A Greasy Cleft with a Charged Rim: Designing a Minibinder against Holo-ACP Synthase

An aromatic and aliphatic cleft edged with charged side chains poses two problems at once. The middle of such a site calls for bulky, water-avoiding side chains, while the rim calls for polar or charged groups of the right sign. A side chain suited to one zone may be a liability a single helical turn away. The target here was holo-ACP synthase from Dietzia timorensis, an enzyme that attaches the phosphopantetheine arm to acyl carrier protein, and the binder was a small helical protein. Every structure and every binding outcome described below was computed; none was measured in a laboratory.

Target sequence: MNTREGRVGVKGVGVDVVDLGAFAASMAEPGTRFAGVFSATERRQARDAAERRGAPSDVARHLGARWAAKEAFIKAWSEALYGQPPPIALEDVRWPEISIVSDAWGRPAIRLGGRIADAVRASLGEVQINISLSHEGETATAYCVLS
Starting binder sequence: MSLYEQAKRLLYRSASSPYSREELAEIWERALELFFEDADFSEEEKERIRRQARNALKIGGGMLGAQYIIDLVEEILQ

Co-folded model of the target and the binder:
């Protein structure tokens, strides 16, 4: 009881780096399914951000940053379960259920839904999910901490 | 295990391991060769799959990239 704060710790950490030019090229391929990994909210917020900056061609770049965040989250979850089998088969992952949404001040957070939320709770219990996104030039980096 | 399932396994396992980009490219190329040995693809279909794999590797590979390539192969085989 005397170390309650000291018993709260990092359960997992993940990082991912995305080449935004390569991501945009993949989004532009005819018949691409890359857009299907994003929730309606993610797509809407990416469009809104591109429109505010007068650069509608930047929608794919905003989505690329969110792609990196989804990967960082998966890596953090996987690392937290070191030594255990994956709690959900990869083909059963519905990527829009790992949704990066921004608040009114542009601060991103992950919202989990559906089966992903259930699987995280079953495998790790209650967790705090924190992310940070950064980009420079053609590179986006996402960092995710589960605690 | 079929060549198809072996290819999928290579892609999924590569996403869980701290491979260098060069190592990932070699693993993914082997996975593609298994897909191409398992079923008939036109040269145009093979090039489409290889191009998308190169793009996914530039993005970082990852679970999303692996899933995307598997979905592309399955779409073409339908």
């Amino acid at each position: 009881m005397n170390t309650r704060e000291g018993r709260v710790g990092v359960k997992g950490v993940g990082v991912d780096v995305v080449d935004l030019g390569a991501f945009a090229a993949s989004m532009a391929e005819p018949g691409t399914r890359f857009a299907g990994v994003f929730s309606a909210t993610e797509r809407r917020q990416a469009r809104d951000a591109a429109e505010r900056r007068g650069a509608p061609s930047d929608v794919a770049r905003h989505l690329g940053a969110r792609w990196a965040a989804k990967e960082a989250f998966i890596k953090a979850w996987s690392e937290a379960l070191y030594g255990q089998p994956p709690p959900i088969a990869l083909e059963d992952v519905r990527w829009p259920e790992i949704s990066i949404v921004s608040d009114a001040w542009g601060r991103p957070a992950i919202r989990l839904g559906g089966r992903i939320a259930d699987a995280v709770r079953a495998s790790l219990g209650e967790v705090q999910i924190n992310i940070s996104l950064s980009h420079e030039g053609e590179t986006a980096t996402a960092y995710c901490v589960l605690s | 295990m079929s060549l198809y399932e072996q290819a999928k396994r290579l892609l999924y396992r590569s996403a869980s391991s701290p491979y260098s980009r060069e190592e990932l490219a070699e693993i993914w190329e082997r996975a593609l060769e298994l897909f191409f040995e398992d079923a008939d693809f036109s040269e145009e279909e093979k090039e489409r799959i290889r191009r998308q794999a190169r793009n996914a590797l530039k993005i970082g590979g990852g679970m999303l990239g692996a899933q995307y390539i598997i979905d592309l192969v399955e779409e073409i085989l339908q």

On the target, A22, F23, F34, V37, W67, I74, L90 and W95 supplied most of the greasy surface. Around them lay the acids D16, D19, E29, E71, E91 and D92 and the bases R33 and K70. In the starting model, the binder's helices 3 and 4 did most of the work. I59 sat among A22, F23, F34 and W67, and L64 lay against V37, W67 and W95. M63 reached I74, L90 and W95, while R51 and E75 formed salt bridges with E29 and R33. This design was the first baseline.

Under the G62K, L64F variant, interaction with the target was predicted to be essentially unaffected, and the baseline stayed as it was. Both positions are in helix 4. K62, like the glycine before it, made only slight contact with E71. F64 kept its backbone hydrogen bond to E71 and the packing on V37, W67 and W95, gained R33 and F34, and gave up K70 and the packing on E71. The pose also shifted, costing M63 its contact with W95 and Y68 its contact with F34. A plausible reading is that the larger aromatic ring gained about as much surface as its neighbours lost.

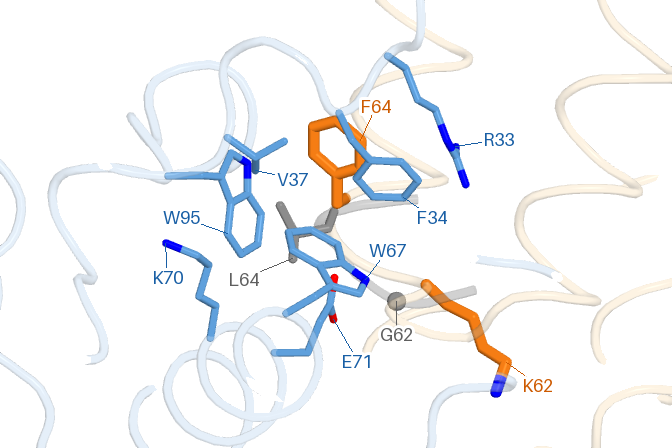
Binder substitutions L64F and G62K, with the old side chains in gray, the new ones in orange and target residues including F34, W67, E71 and W95 in blue. Only one of the repeated predictions is pictured each time, with dashes for its possible hydrogen bonds; some don't hold up in repeat predictions, and the text doesn't count them.

Checked in silico, the Y12R, K58Y variant looked like a binder downgrade, so the baseline was kept. Y12, in helix 1, had packed on the target's L90, and K58, in helix 3, on A22. The model gave no trustworthy placement for the new side chains, so their contacts cannot be described. Arginine lacks the aromatic ring that had covered L90, which may have contributed, but the two substitutions were not separated.

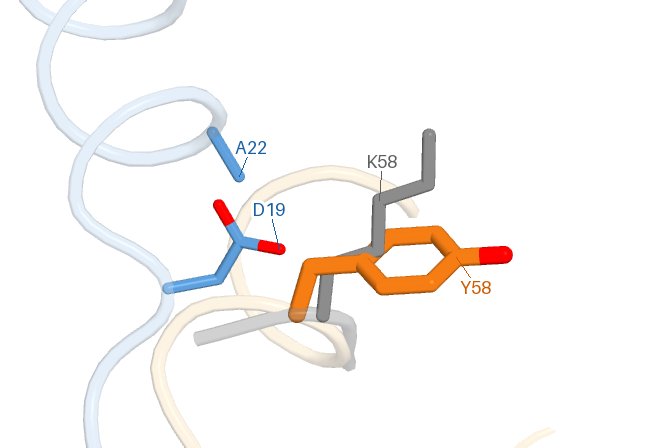
Binder substitution K58Y, shown with target residues D19 and A22.

Within the binder, the Y12K, G61R change was predicted to decrease affinity for the target, and the baseline again stood. Lysine replaced the ring that had rested on L90, while arginine replaced a glycine in the loop between helices 3 and 4 that had no steady contact of its own. The modelled pose was again too uncertain to interpret. Bulk in a tight loop may have been unwelcome, though the loss of the ring at position 12 could equally have been responsible.

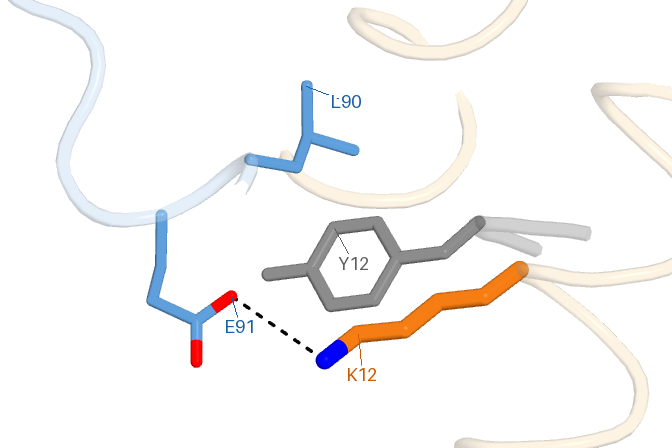
Binder substitution Y12K, shown with target residues L90 and E91.

The E75Q substitution was predicted to leave binding to the target about unchanged, and it was not carried forward. E75, near the end of helix 4, had formed a salt bridge with R33 and packed against it. Glutamine is similar in size but uncharged, and it made only light contact with R33 and G31. The result suggests that this salt bridge added little to the predicted binding, and that a neutral polar group was tolerated beside the arginine.

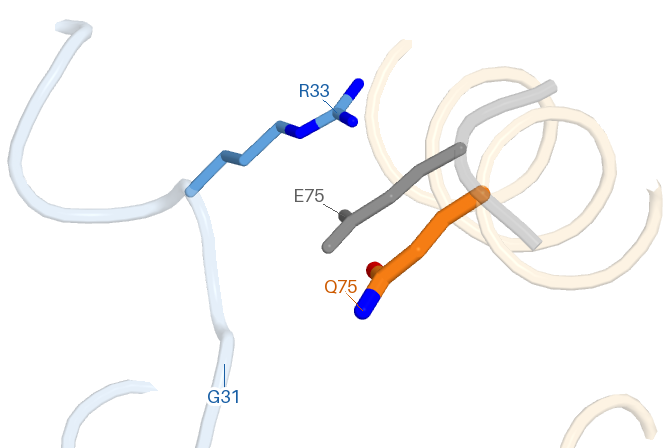
Binder substitution E75Q, shown with target residues G31 and R33.

Under the M63F variant, interaction with the target was predicted to be favoured, and the substitution became part of the baseline. M63, in helix 4, had packed on I74, L90 and W95 while its backbone hydrogen-bonded to E71. F63 kept all of those contacts and also packed on E71. Since this was a single substitution, the predicted gain belongs to it. Phenylalanine's flat aromatic face probably suited this greasy patch better than methionine's flexible chain.

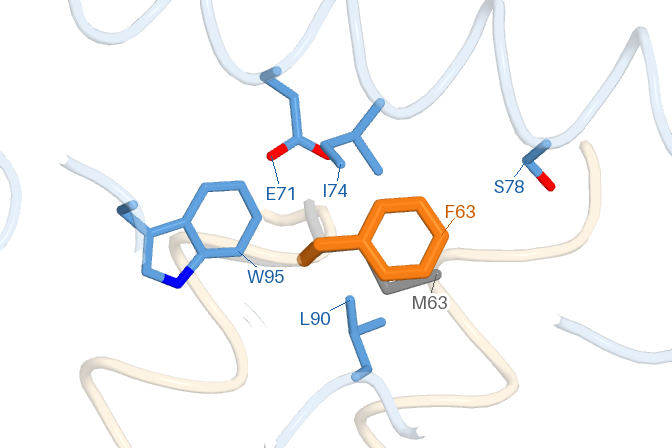
Binder substitution M63F, shown with target residues E71, I74, L90 and W95.

The K58L, L64F variant, checked in silico on the F63 baseline, looked like a severe binder downgrade and was set aside. K58 had lain lightly against D19 and A22, and L64 had packed on V37, W67, K70, E71 and W95. No dependable pose emerged for either new side chain. Leucine would place a greasy group near the acid D19, a plausible cost. The same phenylalanine at 64 had been neutral in other company, but the pairing leaves the cause open.

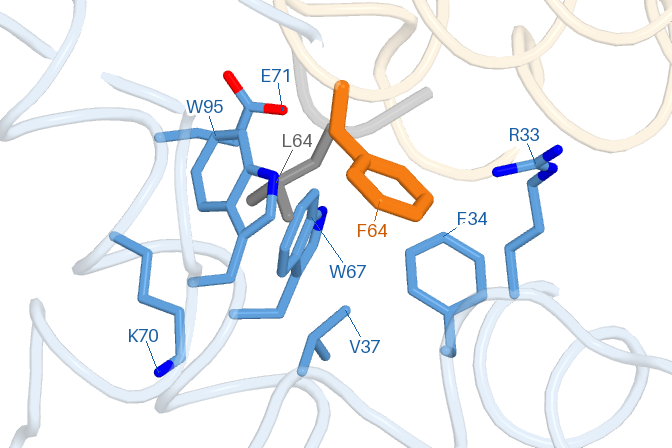
Binder substitution L64F, shown with target residues including F34, V37, W67, E71 and W95.

Within the binder, the A31G change was predicted to decrease affinity for the target, so A31 was retained. This residue is in helix 2 and had no steady contact with the target before or after the substitution. The interface therefore does not explain the result. Glycine is more flexible than alanine and tends to loosen helices, so an indirect effect on the binder's own fold is a reasonable guess.

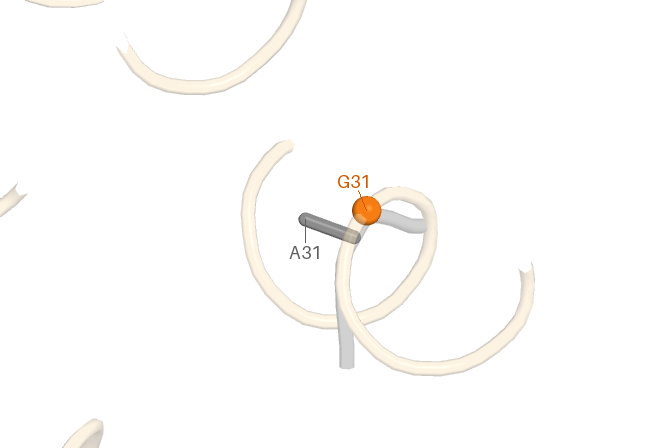
Binder substitution A31G, which has no target residue close enough to be drawn.

The K8R, I59T variant was predicted to weaken binding to the target, and the baseline did not change. In helix 1, R8 preserved the salt bridge that K8 had made with E91. In helix 3, I59 had packed on A22, F23, F34 and W67; T59 kept A22 and F23, added V18, and lost F34 and W67. K58 also came to pack on D19. The contacts point towards position 59, where the smaller, more polar threonine probably filled the greasy cleft less well, although the pair was not split.

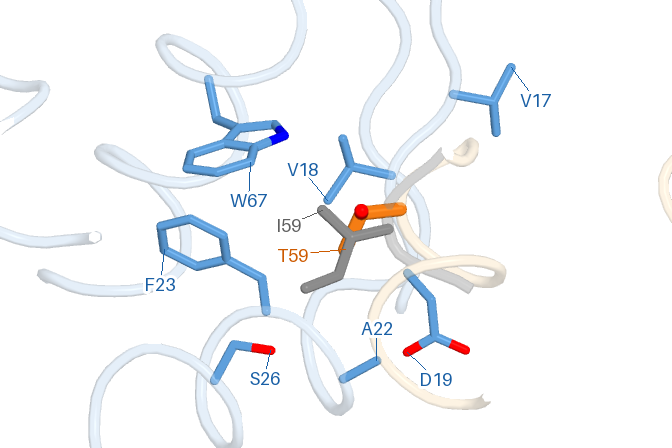
Binder substitution I59T, shown with target residues including V18, D19, A22, F23 and W67.

Under the K58L, L64N variant, interaction with the target was predicted to be strongly disfavoured, and neither substitution was kept. Leucine again replaced the lysine near D19 and A22, this time with asparagine in place of the leucine that packed between V37, W67 and W95. The new side chains could not be placed with confidence. Asparagine is small and polar, a poor match for such hydrophobic surroundings, but its share of the predicted loss cannot be told from that of L58.

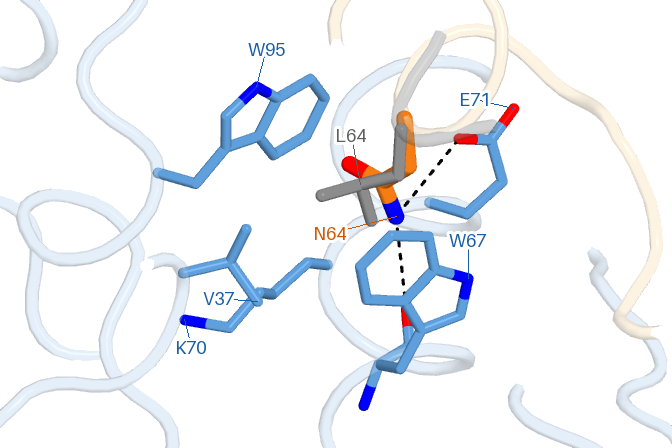
Binder substitution L64N, shown with target residues V37, W67, K70, E71 and W95.

The N55A, K58Q variant, checked in silico, looked like a wash, and the baseline carried on unaltered. Both residues are in helix 3. A55 touched S26 as lightly as N55 had, and Q58 kept the slight contacts of K58 with D19 and A22. With so little changed at the interface, a neutral result is unsurprising. It also suggests that position 58 can do without a positive charge if its side chain remains polar.

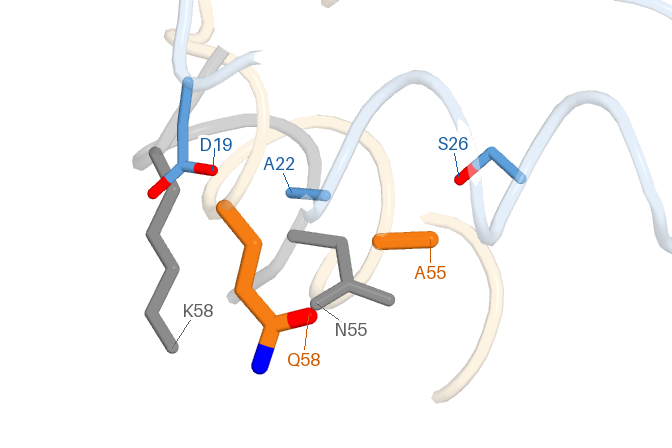
Binder substitutions N55A and K58Q, shown with target residues D19, A22 and S26.

Within the binder, the E75K change was predicted to decrease affinity for the target, and E75 was kept. The glutamate had formed a salt bridge with R33; the lysine lost it and made only faint contact with G31. The neutral glutamine tried here earlier had cost nothing appreciable. The likely difference is therefore the reversed charge, which sets a positive group near a positive arginine.

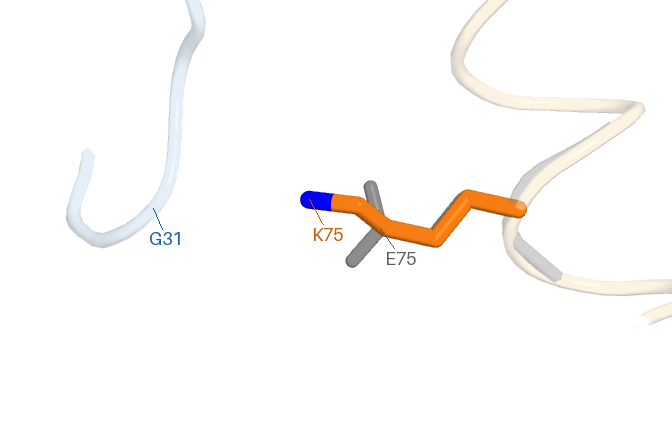
Binder substitution E75K, with the old binder laid onto the new pose and target residue G31 drawn.

The A56M, G62P variant was predicted to strengthen binding to the target by a large margin, and both substitutions entered the baseline. A56, in helix 3, had no steady contact, whereas M56 packed on F34 and W67. G62, at the start of helix 4, had only brushed E71, whereas P62 packed on E71 and K75. In the adjoining loop, the backbones of G60 and G61 gained hydrogen bonds to W67 and D16. Against this, L64 lost its packing on V37, and E74 came close to the like-charged E91. Added hydrophobic surface is a sensible explanation, but the gain cannot be divided between the two.

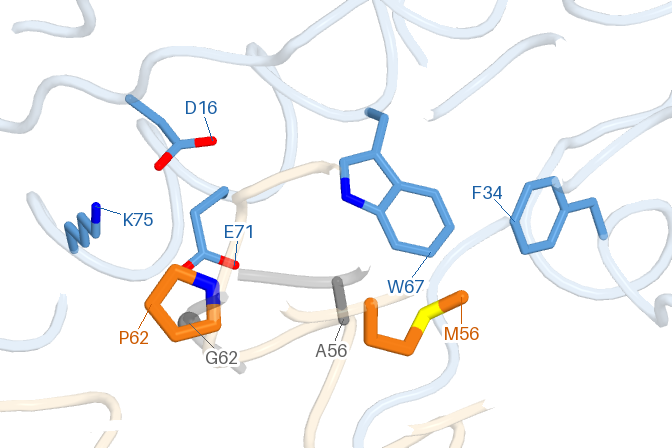
Binder substitutions G62P and A56M, shown with target residues D16, F34, W67, E71 and K75.

Under the S16G, Q67R variant, interaction with the target was predicted to be favoured, and the baseline took on both changes. Position 16, in helix 1, had no steady contact either way. In helix 4, the side chain of Q67 had hydrogen-bonded to the backbone of E91 and packed on E91 and W95. R67 kept those contacts and extended its hydrogen bonding to the backbones of L90 and V93. The crowding of E74 against E91 also disappeared. Arginine's length and positive charge plausibly suit this acidic edge, though a contribution from G16 was not ruled out.

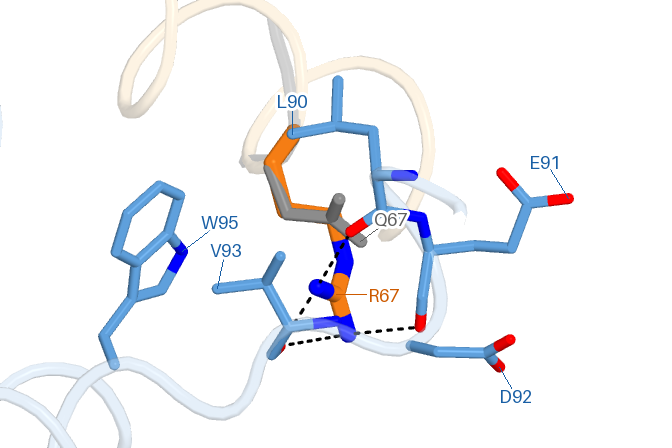
Binder substitution Q67R, shown with target residues L90, E91, D92, V93 and W95.

The G61S substitution, checked in silico, looked like a binder downgrade, and the glycine was retained. G61 had used its backbone to hydrogen-bond to D16. S61 instead used its side chain to hydrogen-bond to D16 and W67, and it packed on W67 and E71. Meanwhile the G60 backbone lost its hydrogen bond to W67, and E75 packed on R33. The new contacts did not bring better predicted binding. One possible reason is that even a small side chain disturbed the compact loop.

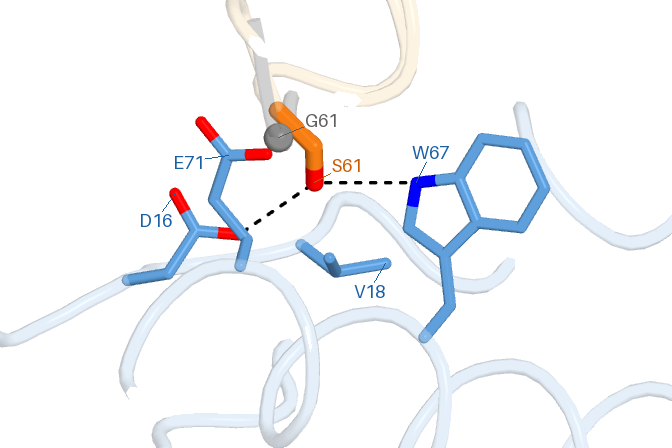
Binder substitution G61S, shown with target residues D16, V18, W67 and E71.

Within the binder, the Y12F, G61L change was predicted to decrease affinity for the target greatly, and the baseline remained in place. F12 differs from tyrosine only by the missing hydroxyl and retains the ring that could cover L90. L61 puts a bulky greasy side chain where the glycine backbone had met D16. The model could not settle the position of either residue. The larger chemical change is in the loop, making it the likelier source of trouble, but that remains an inference.

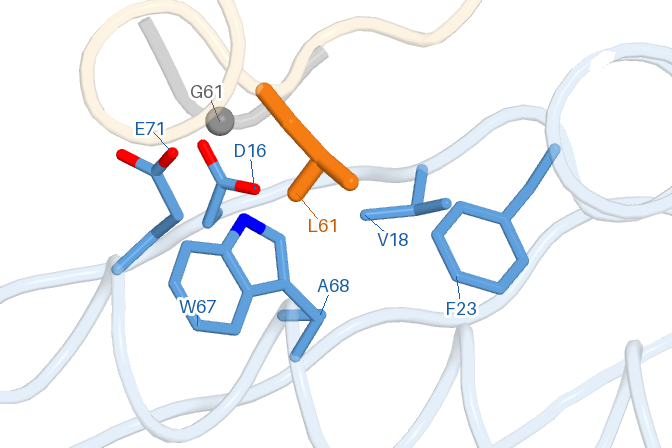
Binder substitution G61L, shown with target residues including D16, V18, F23, W67 and E71.

The F63Q, L64P variant was predicted to weaken binding to the target severely, and it was not adopted. Q63 kept the backbone hydrogen bond to E71 and added one from its side chain, but lost the packing on I74 and K75 while touching W95. P64 still packed on W67, E71 and W95, yet lost K70 and the backbone hydrogen bond to E71. Nearby, R67 lost its hydrogen bond to the L90 backbone and its packing on E91. Less greasy surface at 63 and a proline inside a helix are both plausible causes, and the pair does not separate them.

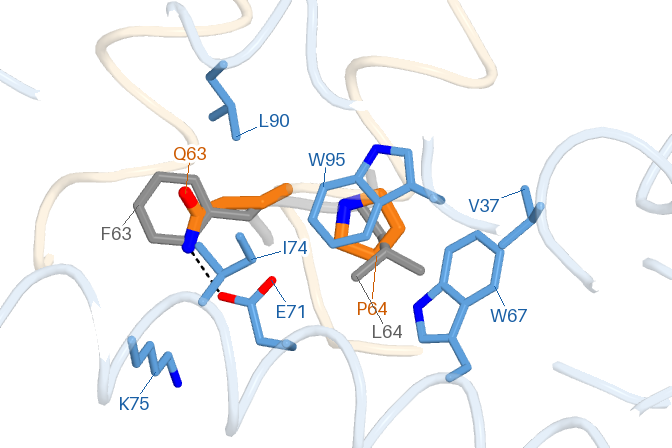
Binder substitutions F63Q and L64P, shown with target residues including W67, E71, I74, L90 and W95.

The best design overall was therefore the baseline carrying S16G, A56M, G62P, M63F and Q67R, with a large predicted improvement over the starting binder.

Final binder sequence: MSLYEQAKRLLYRSAGSPYSREELAEIWERALELFFEDADFSEEEKERIRRQARNMLKIGGPFLGARYIIDLVEEILQ

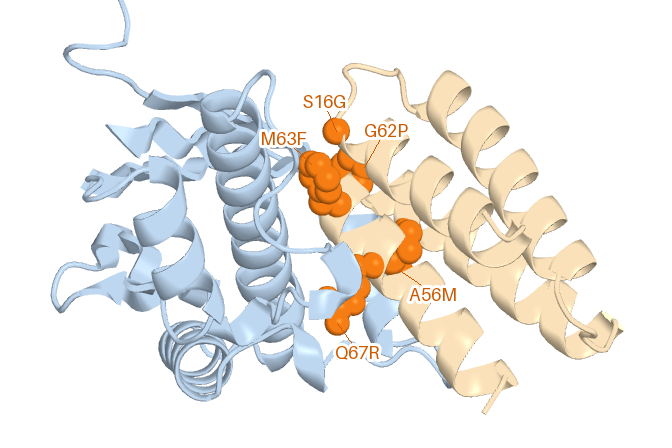
The whole final complex, with the target in pale blue, the binder in pale orange and the side chains that differ from the start as orange spheres.

Taken together, the predictions favor a binder that fills the cleft from helices 3 and 4 and saves its charges for the rim. Position 63 favors a large aromatic side chain against I74 and L90. Position 59 appears to want a bulky aliphatic one among F23, F34 and W67, and position 56 a long hydrophobic one on F34 and W67, in company with proline at 62. Leucine remains the safest choice at 64: phenylalanine was neutral once, while the far worse results there all came with a second substitution.

At the rim, position 67 favors arginine beside L90, E91 and V93, and position 8 a positive charge facing E91. Position 75 favors glutamate or a neutral polar group near R33, but not lysine. Position 58, near D19, seems to need a polar side chain, since leucine appeared only in variants with large predicted losses. Glycine is favored at 61, where every replacement accompanied a predicted loss and serine did so alone. Tyrosine at 12 is best left in place, although its replacements were never tested singly. Finally, A31 is a reminder to protect the binder's own helices, even where they do not touch the target.